The starting design was an antibody Fv directed at small ubiquitin-related modifier 2-like from Salvia hispanica. It sat on a largely loop-built patch of the target, with CDR-H3 lying across hydrophobic side chains and the light chain alongside.

Target sequence: MADAKIEISFKNQAGEQMYVRVKVSTEIKRLLKSYCIQKHLEYGTVDFYLEGIRVPRIGTIGQAGLKDDDIIDVVAPVFGGGPSNPSC

Starting design: VH: EVQLVESGGGLIQPGGSLRLSCAASGFRISGYDISWVRQAPGKGLEWVSVIYPDGSTYYADSVKGRFTISRDNSKNTLYLQMSSLRAEDTAVYYCAREVLAALLYWGQGTMVTVSS VL: DIQMTQSPFTLSASVGDRVTITCRASQSISHFLNWYQQKPGKAPKLLIYAGSLRPSGVPSRFSGSESGTDFTLTISSLQPEDFATYYCQQNYSTPLTFGQGTKVEIK

The two are predicted to dock like this:
């Protein structure tokens, strides 16, 4: 099967977007873990939503039904007593 | 805000034709899997047709050759062209948009009655 | 075509009861099974997707599970607003098929 690619983004609570171009054959768990590693987040503590529903963590990006230009909302815990920001 | 609004239902004689519309707002219709689902009075849900972002279309056997799903991306509107209508096509027709392989957003439905 | 056999067709229950509805696929559909709730005169509402996941706003008393081709919707403690009709639906392949529905009624 040809490895079609799509571009999606992750949008955190502060409104920052990180764009990723991925093959539809990529395992979605690998994509989500990669985001967490890059953002210094613990994978098990982060939730990922698309249009208010939780992104499944099994299967490939194509099997999960992710589409080109989808924006995945990232909900992560706030650690420590750092200064307030708009994402809180 | 994602909304879907069906229109174009009404009373039609058997053998007649009718076009249903589904006006979408809050998203571009061309980017998503959108289905027509119908429900005869007092009966269950029946999937009718789907259109995919790449333009491919699929139909239930009960409507193949009689119904055509289409869209007009400039009007952000989905259509169901129905022809050779039969009494068993009497139903409320919903359009519904998929998110993550599930029909998350539904319109209110439009009623089609096929009766002499 | 994939047939979805839903049971029971009608279920009488009291508030507080544990309710179980079963849906069987005629072949393997992996996790591509959704559950919808429908009240009279209303459009269906997504209740469970991917076999077991809940959308935002769906109460935790609703759960989905699977074993092979058998899928189960459970309502752990039935509430007055849960009297409705429930449908399973496979989204593994077209034609996308619904079960026949289960009407949950007040006993």
């Amino acid at each position: 099967m040809a490895d079609a690619k799509i571009e999606i983004s992750f949008k955190n609570q502060a409104g920052e977007q990180m764009y990723v171009r991925v093959k539809v054959s990529t395992e979605i768990k690998r994509l989500l873990k990669s985001y967490c590693i890059q953002k210094h987040l613990e994978y098990g503590t982060v939730d990922f939503y698309l249009e208010g529903i939780r992104v499944p963590r099994i299967g490939t990006i194509g099997q999960a039904g992710l589409k080109d230009d989808d924006i995945i909302d990232v909900v992560a815990p706030v650690f420590g007593g750092g200064p307030s920001n708009p994402s809180c | 805000e994602v909304q879907l609004v069906e229109s174009g239902g009404g009373l039609i004689q058997p053998g007649g034709s009718l076009r249903l519309s589904c006006a979408a707002s809050g998203f571009r219709i061309s980017g998503y899997d959108i289905s027509w689902v119908r429900q005869a009075p007092g009966k269950g849900l029946e999937w009718v047709s789907v259109i995919y972002p790449d333009g491919s279309t699929y139909y239930a056997d009960s409507v193949k050759g009689r119904f055509t799903i289409s869209r007009d991306n400039s009007k952000n509107t989905l259509y169901l062209q129905m022809s050779s209508l039969r009494a068993e096509d009497t139903a409320v027709y919903y359009c519904a948009r998929e998110v993550l392989a599930a029909l998350l957003y539904w319109g209110q439905g439009t009623m089609v009655t096929v009766s002499s | 075509d994939i047939q979805m056999t839903q049971s029971p067709f009608t279920l009488s229950a009291s508030v507080g009861d544990r309710v179980t509805i079963t849906c069987r696929a005629s072949q393997s559909i992996s996790h591509f099974l959704n559950w919808y709730q429908q009240k009279p005169g209303k459009a269906p509402k997504l209740l469970i997707y991917a076999g077991s996941l809940r959308p935002s706003g769906v109460p935790s008393r609703f759960s989905g599970s699977e074993s092979g081709t058998d899928f189960t919707l459970t309502i752990s403690s039935l509430q007055p607003e849960d009297f409705a009709t429930y449908y399973c639906q496979q989204n593994y392949s077209t034609p996308l098929t619904f079960g026949q529905g289960t009407k949950v009624e007040i006993k």

Residues are numbered sequentially along each chain, not by an antibody scheme. Binder residues are labelled heavy or light, and all others belong to the target. All structures and binding changes were computed, not measured.

In CDR-H3, heavy V99, L100 and L104 gathered around target I53, with heavy L100 also reaching L50, V55, P56 and L66. Heavy R97 formed a salt bridge with E51, and heavy D33 formed another with K67. Light Y49, a framework residue, lay against I53 and hydrogen-bonded to the backbone of R54, while light H31, F32 and L53 met I58, Q63 and P56, respectively. Each variant was built on the baseline, the best design up to that point, and compared with it.

The first edit, heavy V99Y, was predicted to be unfavorable for binding. The valine had nestled against L50, E51 and I53, whereas the tyrosine variant could not be placed on the target with confidence. A large aromatic ring may not have fitted a space suited to a compact side chain. Valine stayed.

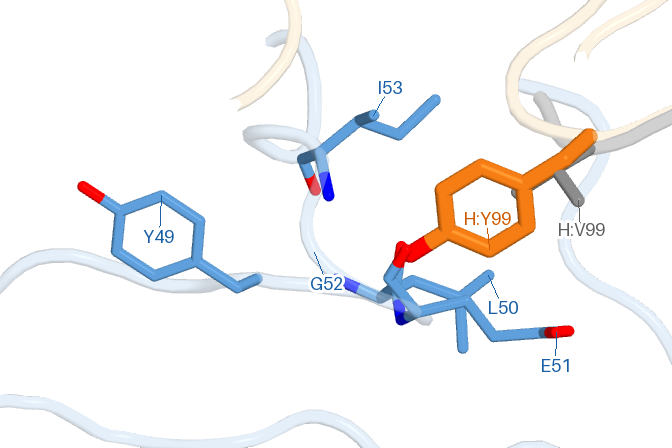
Heavy V99Y, laid onto the earlier design's pose near target L50, E51 and I53, with the old side chain gray, the new one orange and target residues blue. Dashes in these pictures mark polar contacts in a single prediction; some don't hold up in repeat predictions, and the text doesn't count them.

Introducing heavy L100M lowered the predicted affinity. Leucine had filled the hydrophobic surface formed by L50, I53, V55, P56 and L66, and with methionine no reliable pose emerged. Both side chains are nonpolar, so the branched shape of leucine probably suited this surface better than a longer, flexible chain. The edit was dropped.

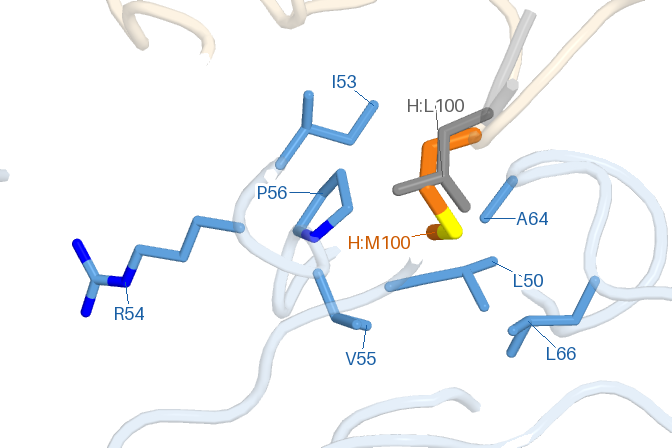
Heavy L100M among target L50, I53, V55, P56 and L66.

With light H31G in CDR-L1, the design became a stronger predicted binder. Histidine had rested on I58, which glycine hardly reached. However, the neighboring light F32 now packed against I58, and heavy Y32 gained contact with K67. Removing the histidine may have let the phenyl ring, a better partner for isoleucine, settle into place. This variant became the baseline.

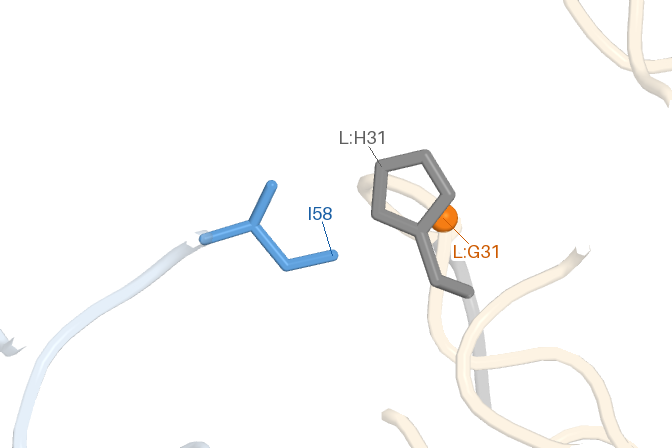
Light H31G beside target I58.

The next variant combined heavy D33H, heavy P53A, heavy A102L and light G51A, and the computed result was a gain in complex formation. At heavy 33, the salt bridge to K67 gave way to histidine packing against that lysine. Heavy 53 only grazed K67 as either proline or alanine, the new heavy L102 brushed I53, and light 51 made no lasting contact before or after.

Elsewhere, the backbone of heavy G31 gained a hydrogen bond to K67, while heavy L100 and light Y49 lost contact with P56 and heavy Y105 lost a hydrogen bond to E51. No single edit could be credited, although the salt bridge to K67 was evidently dispensable in this combination. All four edits were carried forward.

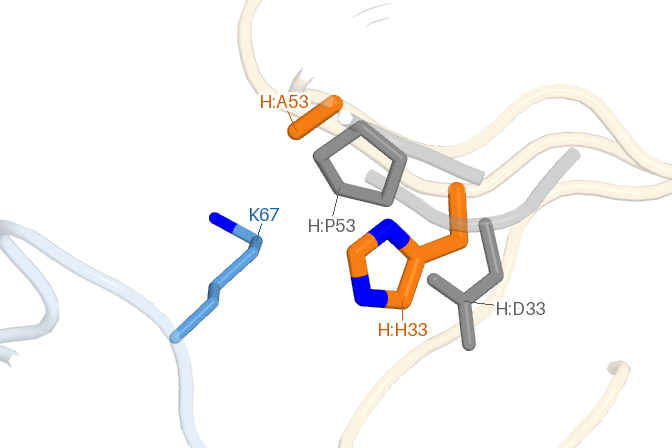
Heavy D33H and heavy P53A near target K67.

Light P55L, in CDR-L2, was modelled as favorable for binding. The proline had touched I53 in the starting design but no longer did so consistently. Leucine reached I53, and light L53 gained packing against P56. The longer nonpolar side chain plausibly completed the hydrophobic enclosure of I53, and it was kept in the new baseline.

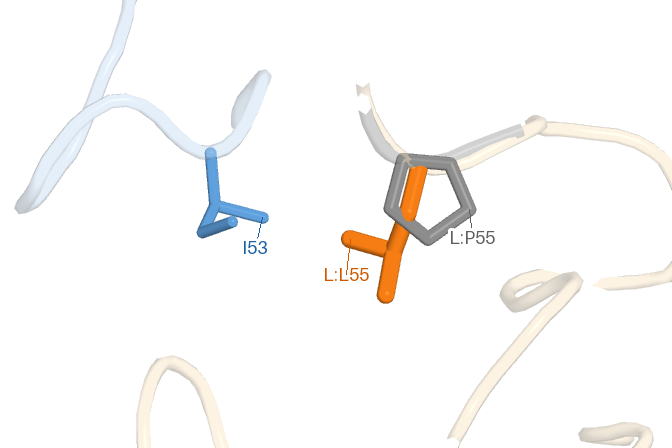
Light P55L next to target I53.

Introducing light F32S sharply reduced the predicted affinity. Phenylalanine had spread over I58, G59 and Q63, and serine held none of them. The heavy G31 hydrogen bond to K67 and the light L53 contact with P56 also disappeared. CDR-H3 picked up contacts with L50, I53 and E51, but these apparently could not replace the broad face of the ring. Phenylalanine was retained.

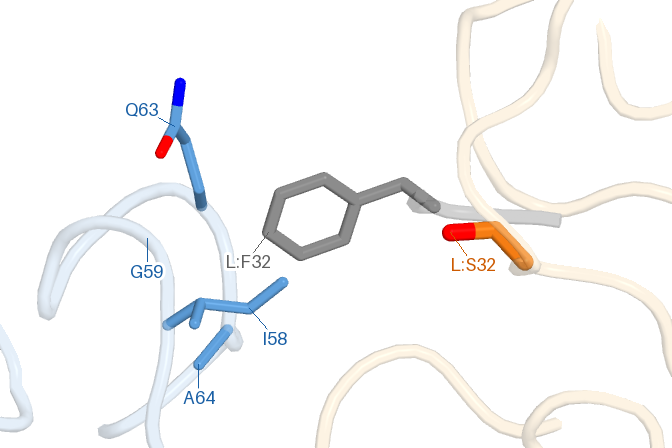
Light F32S facing target I58, G59, Q63 and A64.

Swapping in heavy Y32N left predicted binding about level with the baseline. Tyrosine had only skimmed E51 and K67, and asparagine still skimmed K67, although heavy V99 lost its packing on I53. This CDR-H1 ring seemed to contribute little, but with no gain the edit was not adopted.

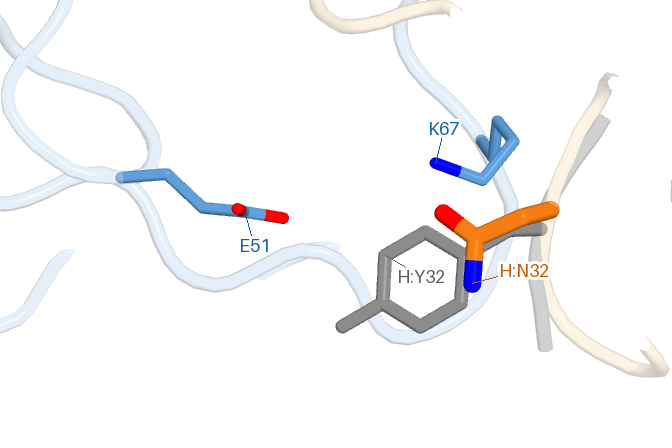
Heavy Y32N near target E51 and K67.

For light L53I, the computed consequence was no real difference. Leucine had packed against P56, whereas its isomer made only glancing contact. The exact fit at this spot appeared to matter little, and leucine remained.

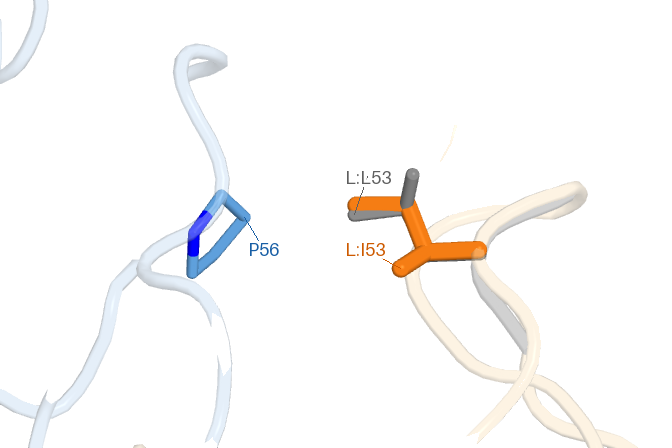
Light L53I beside target P56.

Light Y92F, in CDR-L3, was neutral for predicted binding. Both rings lay just within reach of Q63, suggesting that the tyrosine hydroxyl added little. The baseline was unchanged.

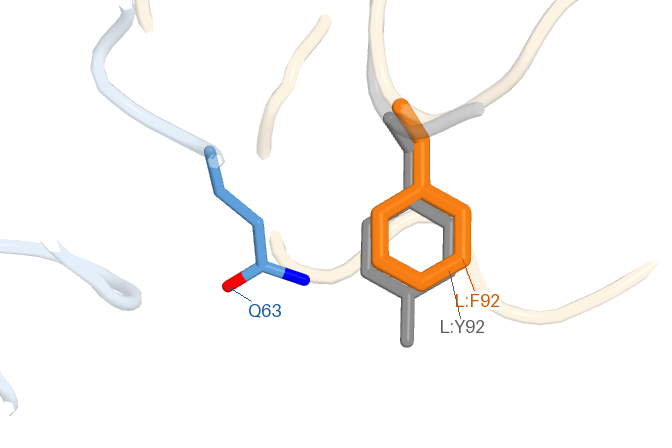
Light Y92F near target Q63.

Introducing heavy R28T kept the expected affinity about the same. Neither residue made steady contact with the target, which probably explains why removing a positive charge went unnoticed. Arginine was left in place.

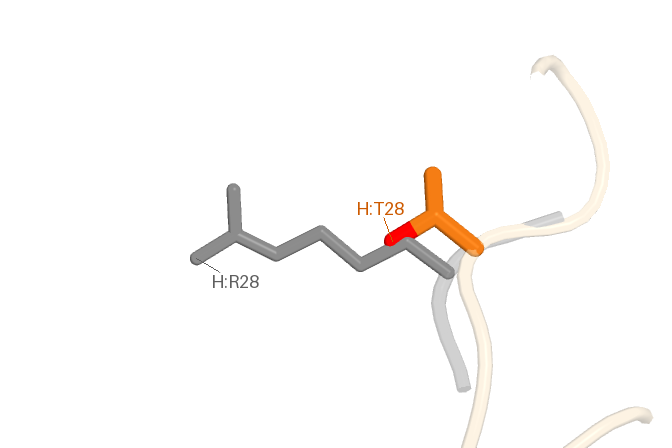
Heavy R28T, with no target residue close enough to be drawn.

With heavy G31N, the design was predicted to bind much like the baseline. The hydrogen bond to K67 came from the backbone at this position, and it survived the addition of a side chain. The edit was not taken up.

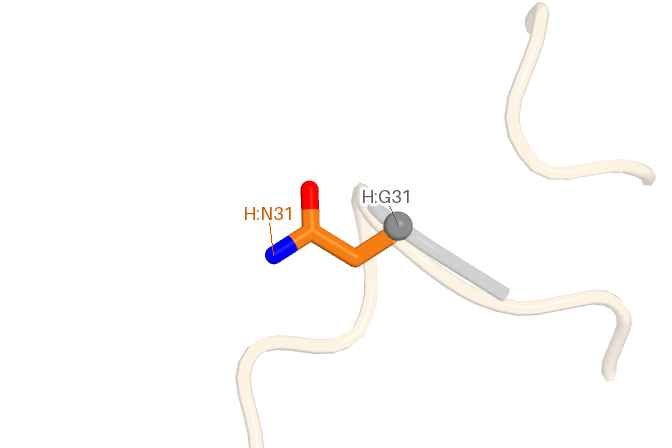
Heavy G31N, with no target residue near enough to appear.

Heavy G31S likewise made no appreciable difference to modelled complex formation. Serine preserved the same backbone hydrogen bond to K67, consistent with a position where the main chain did the work. Glycine stayed.

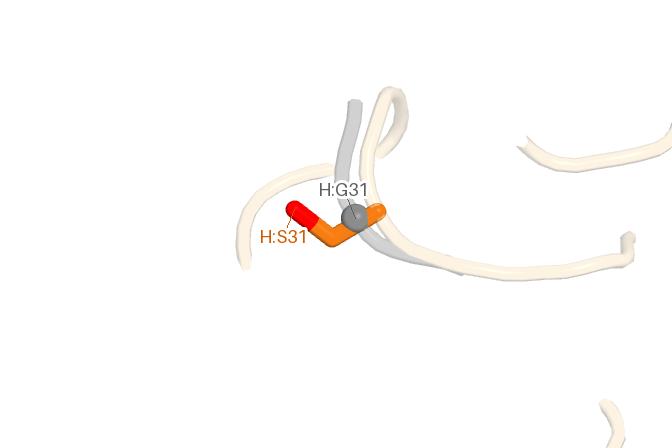
Heavy G31S, shown without target residues because none lies close enough.

Light Y92D was predicted to be strongly unfavorable. Aspartate lost the faint contact with Q63, and the changes spread: light F32 came away from G59 and Q63, and light L53 from P56, while heavy V99 and L102 gained packing on L50 and I53. Since phenylalanine had been tolerated here, the ring may have supported light F32, or the new negative charge may have been unwelcome. The variant was discarded.

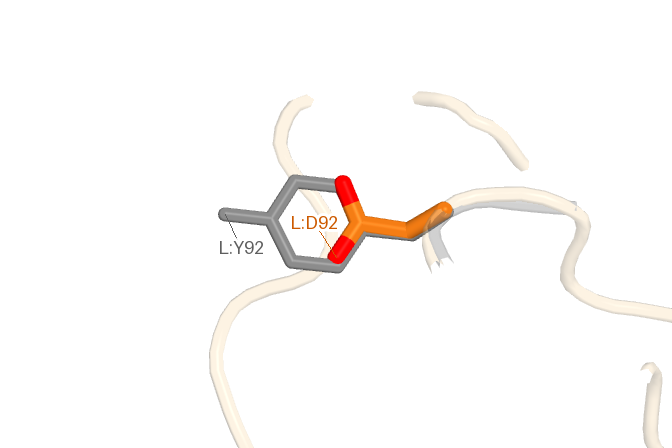
Light Y92D, with the old binder laid onto the new pose and no target residue close enough to be drawn.

Introducing light F32Q greatly lowered the predicted affinity. Glutamine, like serine, failed to hold I58, G59 or Q63. The surrounding contacts shifted much as they had with serine, and light L55 also lost I53. A longer polar side chain thus seemed no substitute for a flat hydrophobic ring, and the baseline stood.

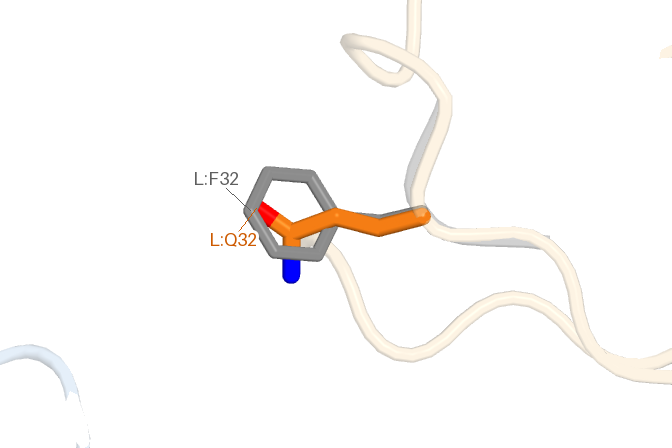
Light F32Q, with the old binder laid onto the new pose and no target residue within drawing range.

With heavy R97G, the design became a far weaker predicted binder. The salt bridge to E51 vanished, as did the heavy G31 hydrogen bond to K67. Losing the charge pair was a likely cause, though glycine may also have loosened the base of CDR-H3. Arginine was kept.

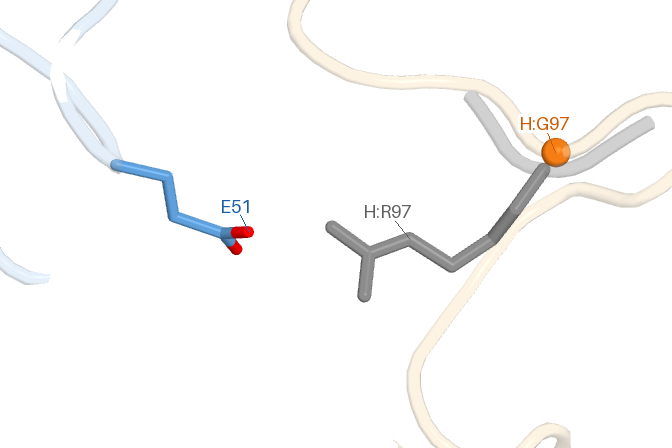
Heavy R97G opposite target E51.

The best design overall was the baseline established by light P55L, which also carried light H31G and G51A and heavy D33H, P53A and A102L. Its modelled interface was confident, and it was predicted to bind far better than the starting design.

Final design: VH: EVQLVESGGGLIQPGGSLRLSCAASGFRISGYHISWVRQAPGKGLEWVSVIYADGSTYYADSVKGRFTISRDNSKNTLYLQMSSLRAEDTAVYYCAREVLALLLYWGQGTMVTVSS VL: DIQMTQSPFTLSASVGDRVTITCRASQSISGFLNWYQQKPGKAPKLLIYAASLRLSGVPSRFSGSESGTDFTLTISSLQPEDFATYYCQQNYSTPLTFGQGTKVEIK

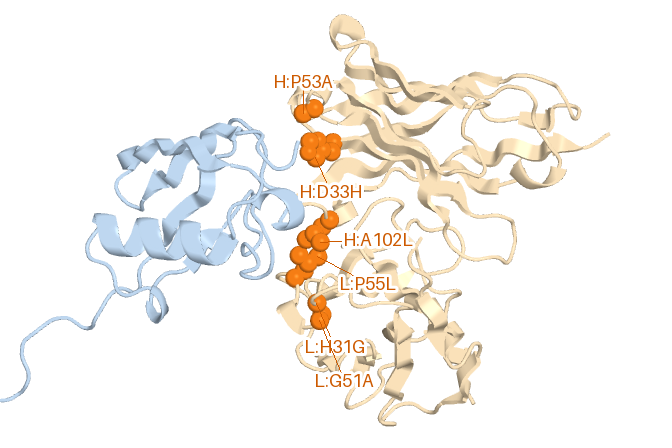
The whole final complex, with the target pale blue, the binder pale orange and side chains that differ from the start as orange spheres.

Taken together, the predictions favored a close hydrophobic fit around target I53: compact valine at heavy 99, leucine at heavy 100 reaching L50, V55 and L66, and leucine at light 55, with heavy L104 and light Y49 alongside. They also favored arginine at heavy 97 to pair with E51, and phenylalanine at light 32 over I58, G59 and Q63, with glycine beside it at light 31 and an aromatic ring at light 92. K67 could be met by histidine at heavy 33 and the backbone of heavy 31, without a salt bridge. Heavy 28, 31 and 32 and light 53 tolerated the substitutions tried. The changes to avoid, by these predictions, were a bulky ring at heavy 99, methionine at heavy 100, polar side chains at light 32, aspartate at light 92 and loss of the arginine at heavy 97.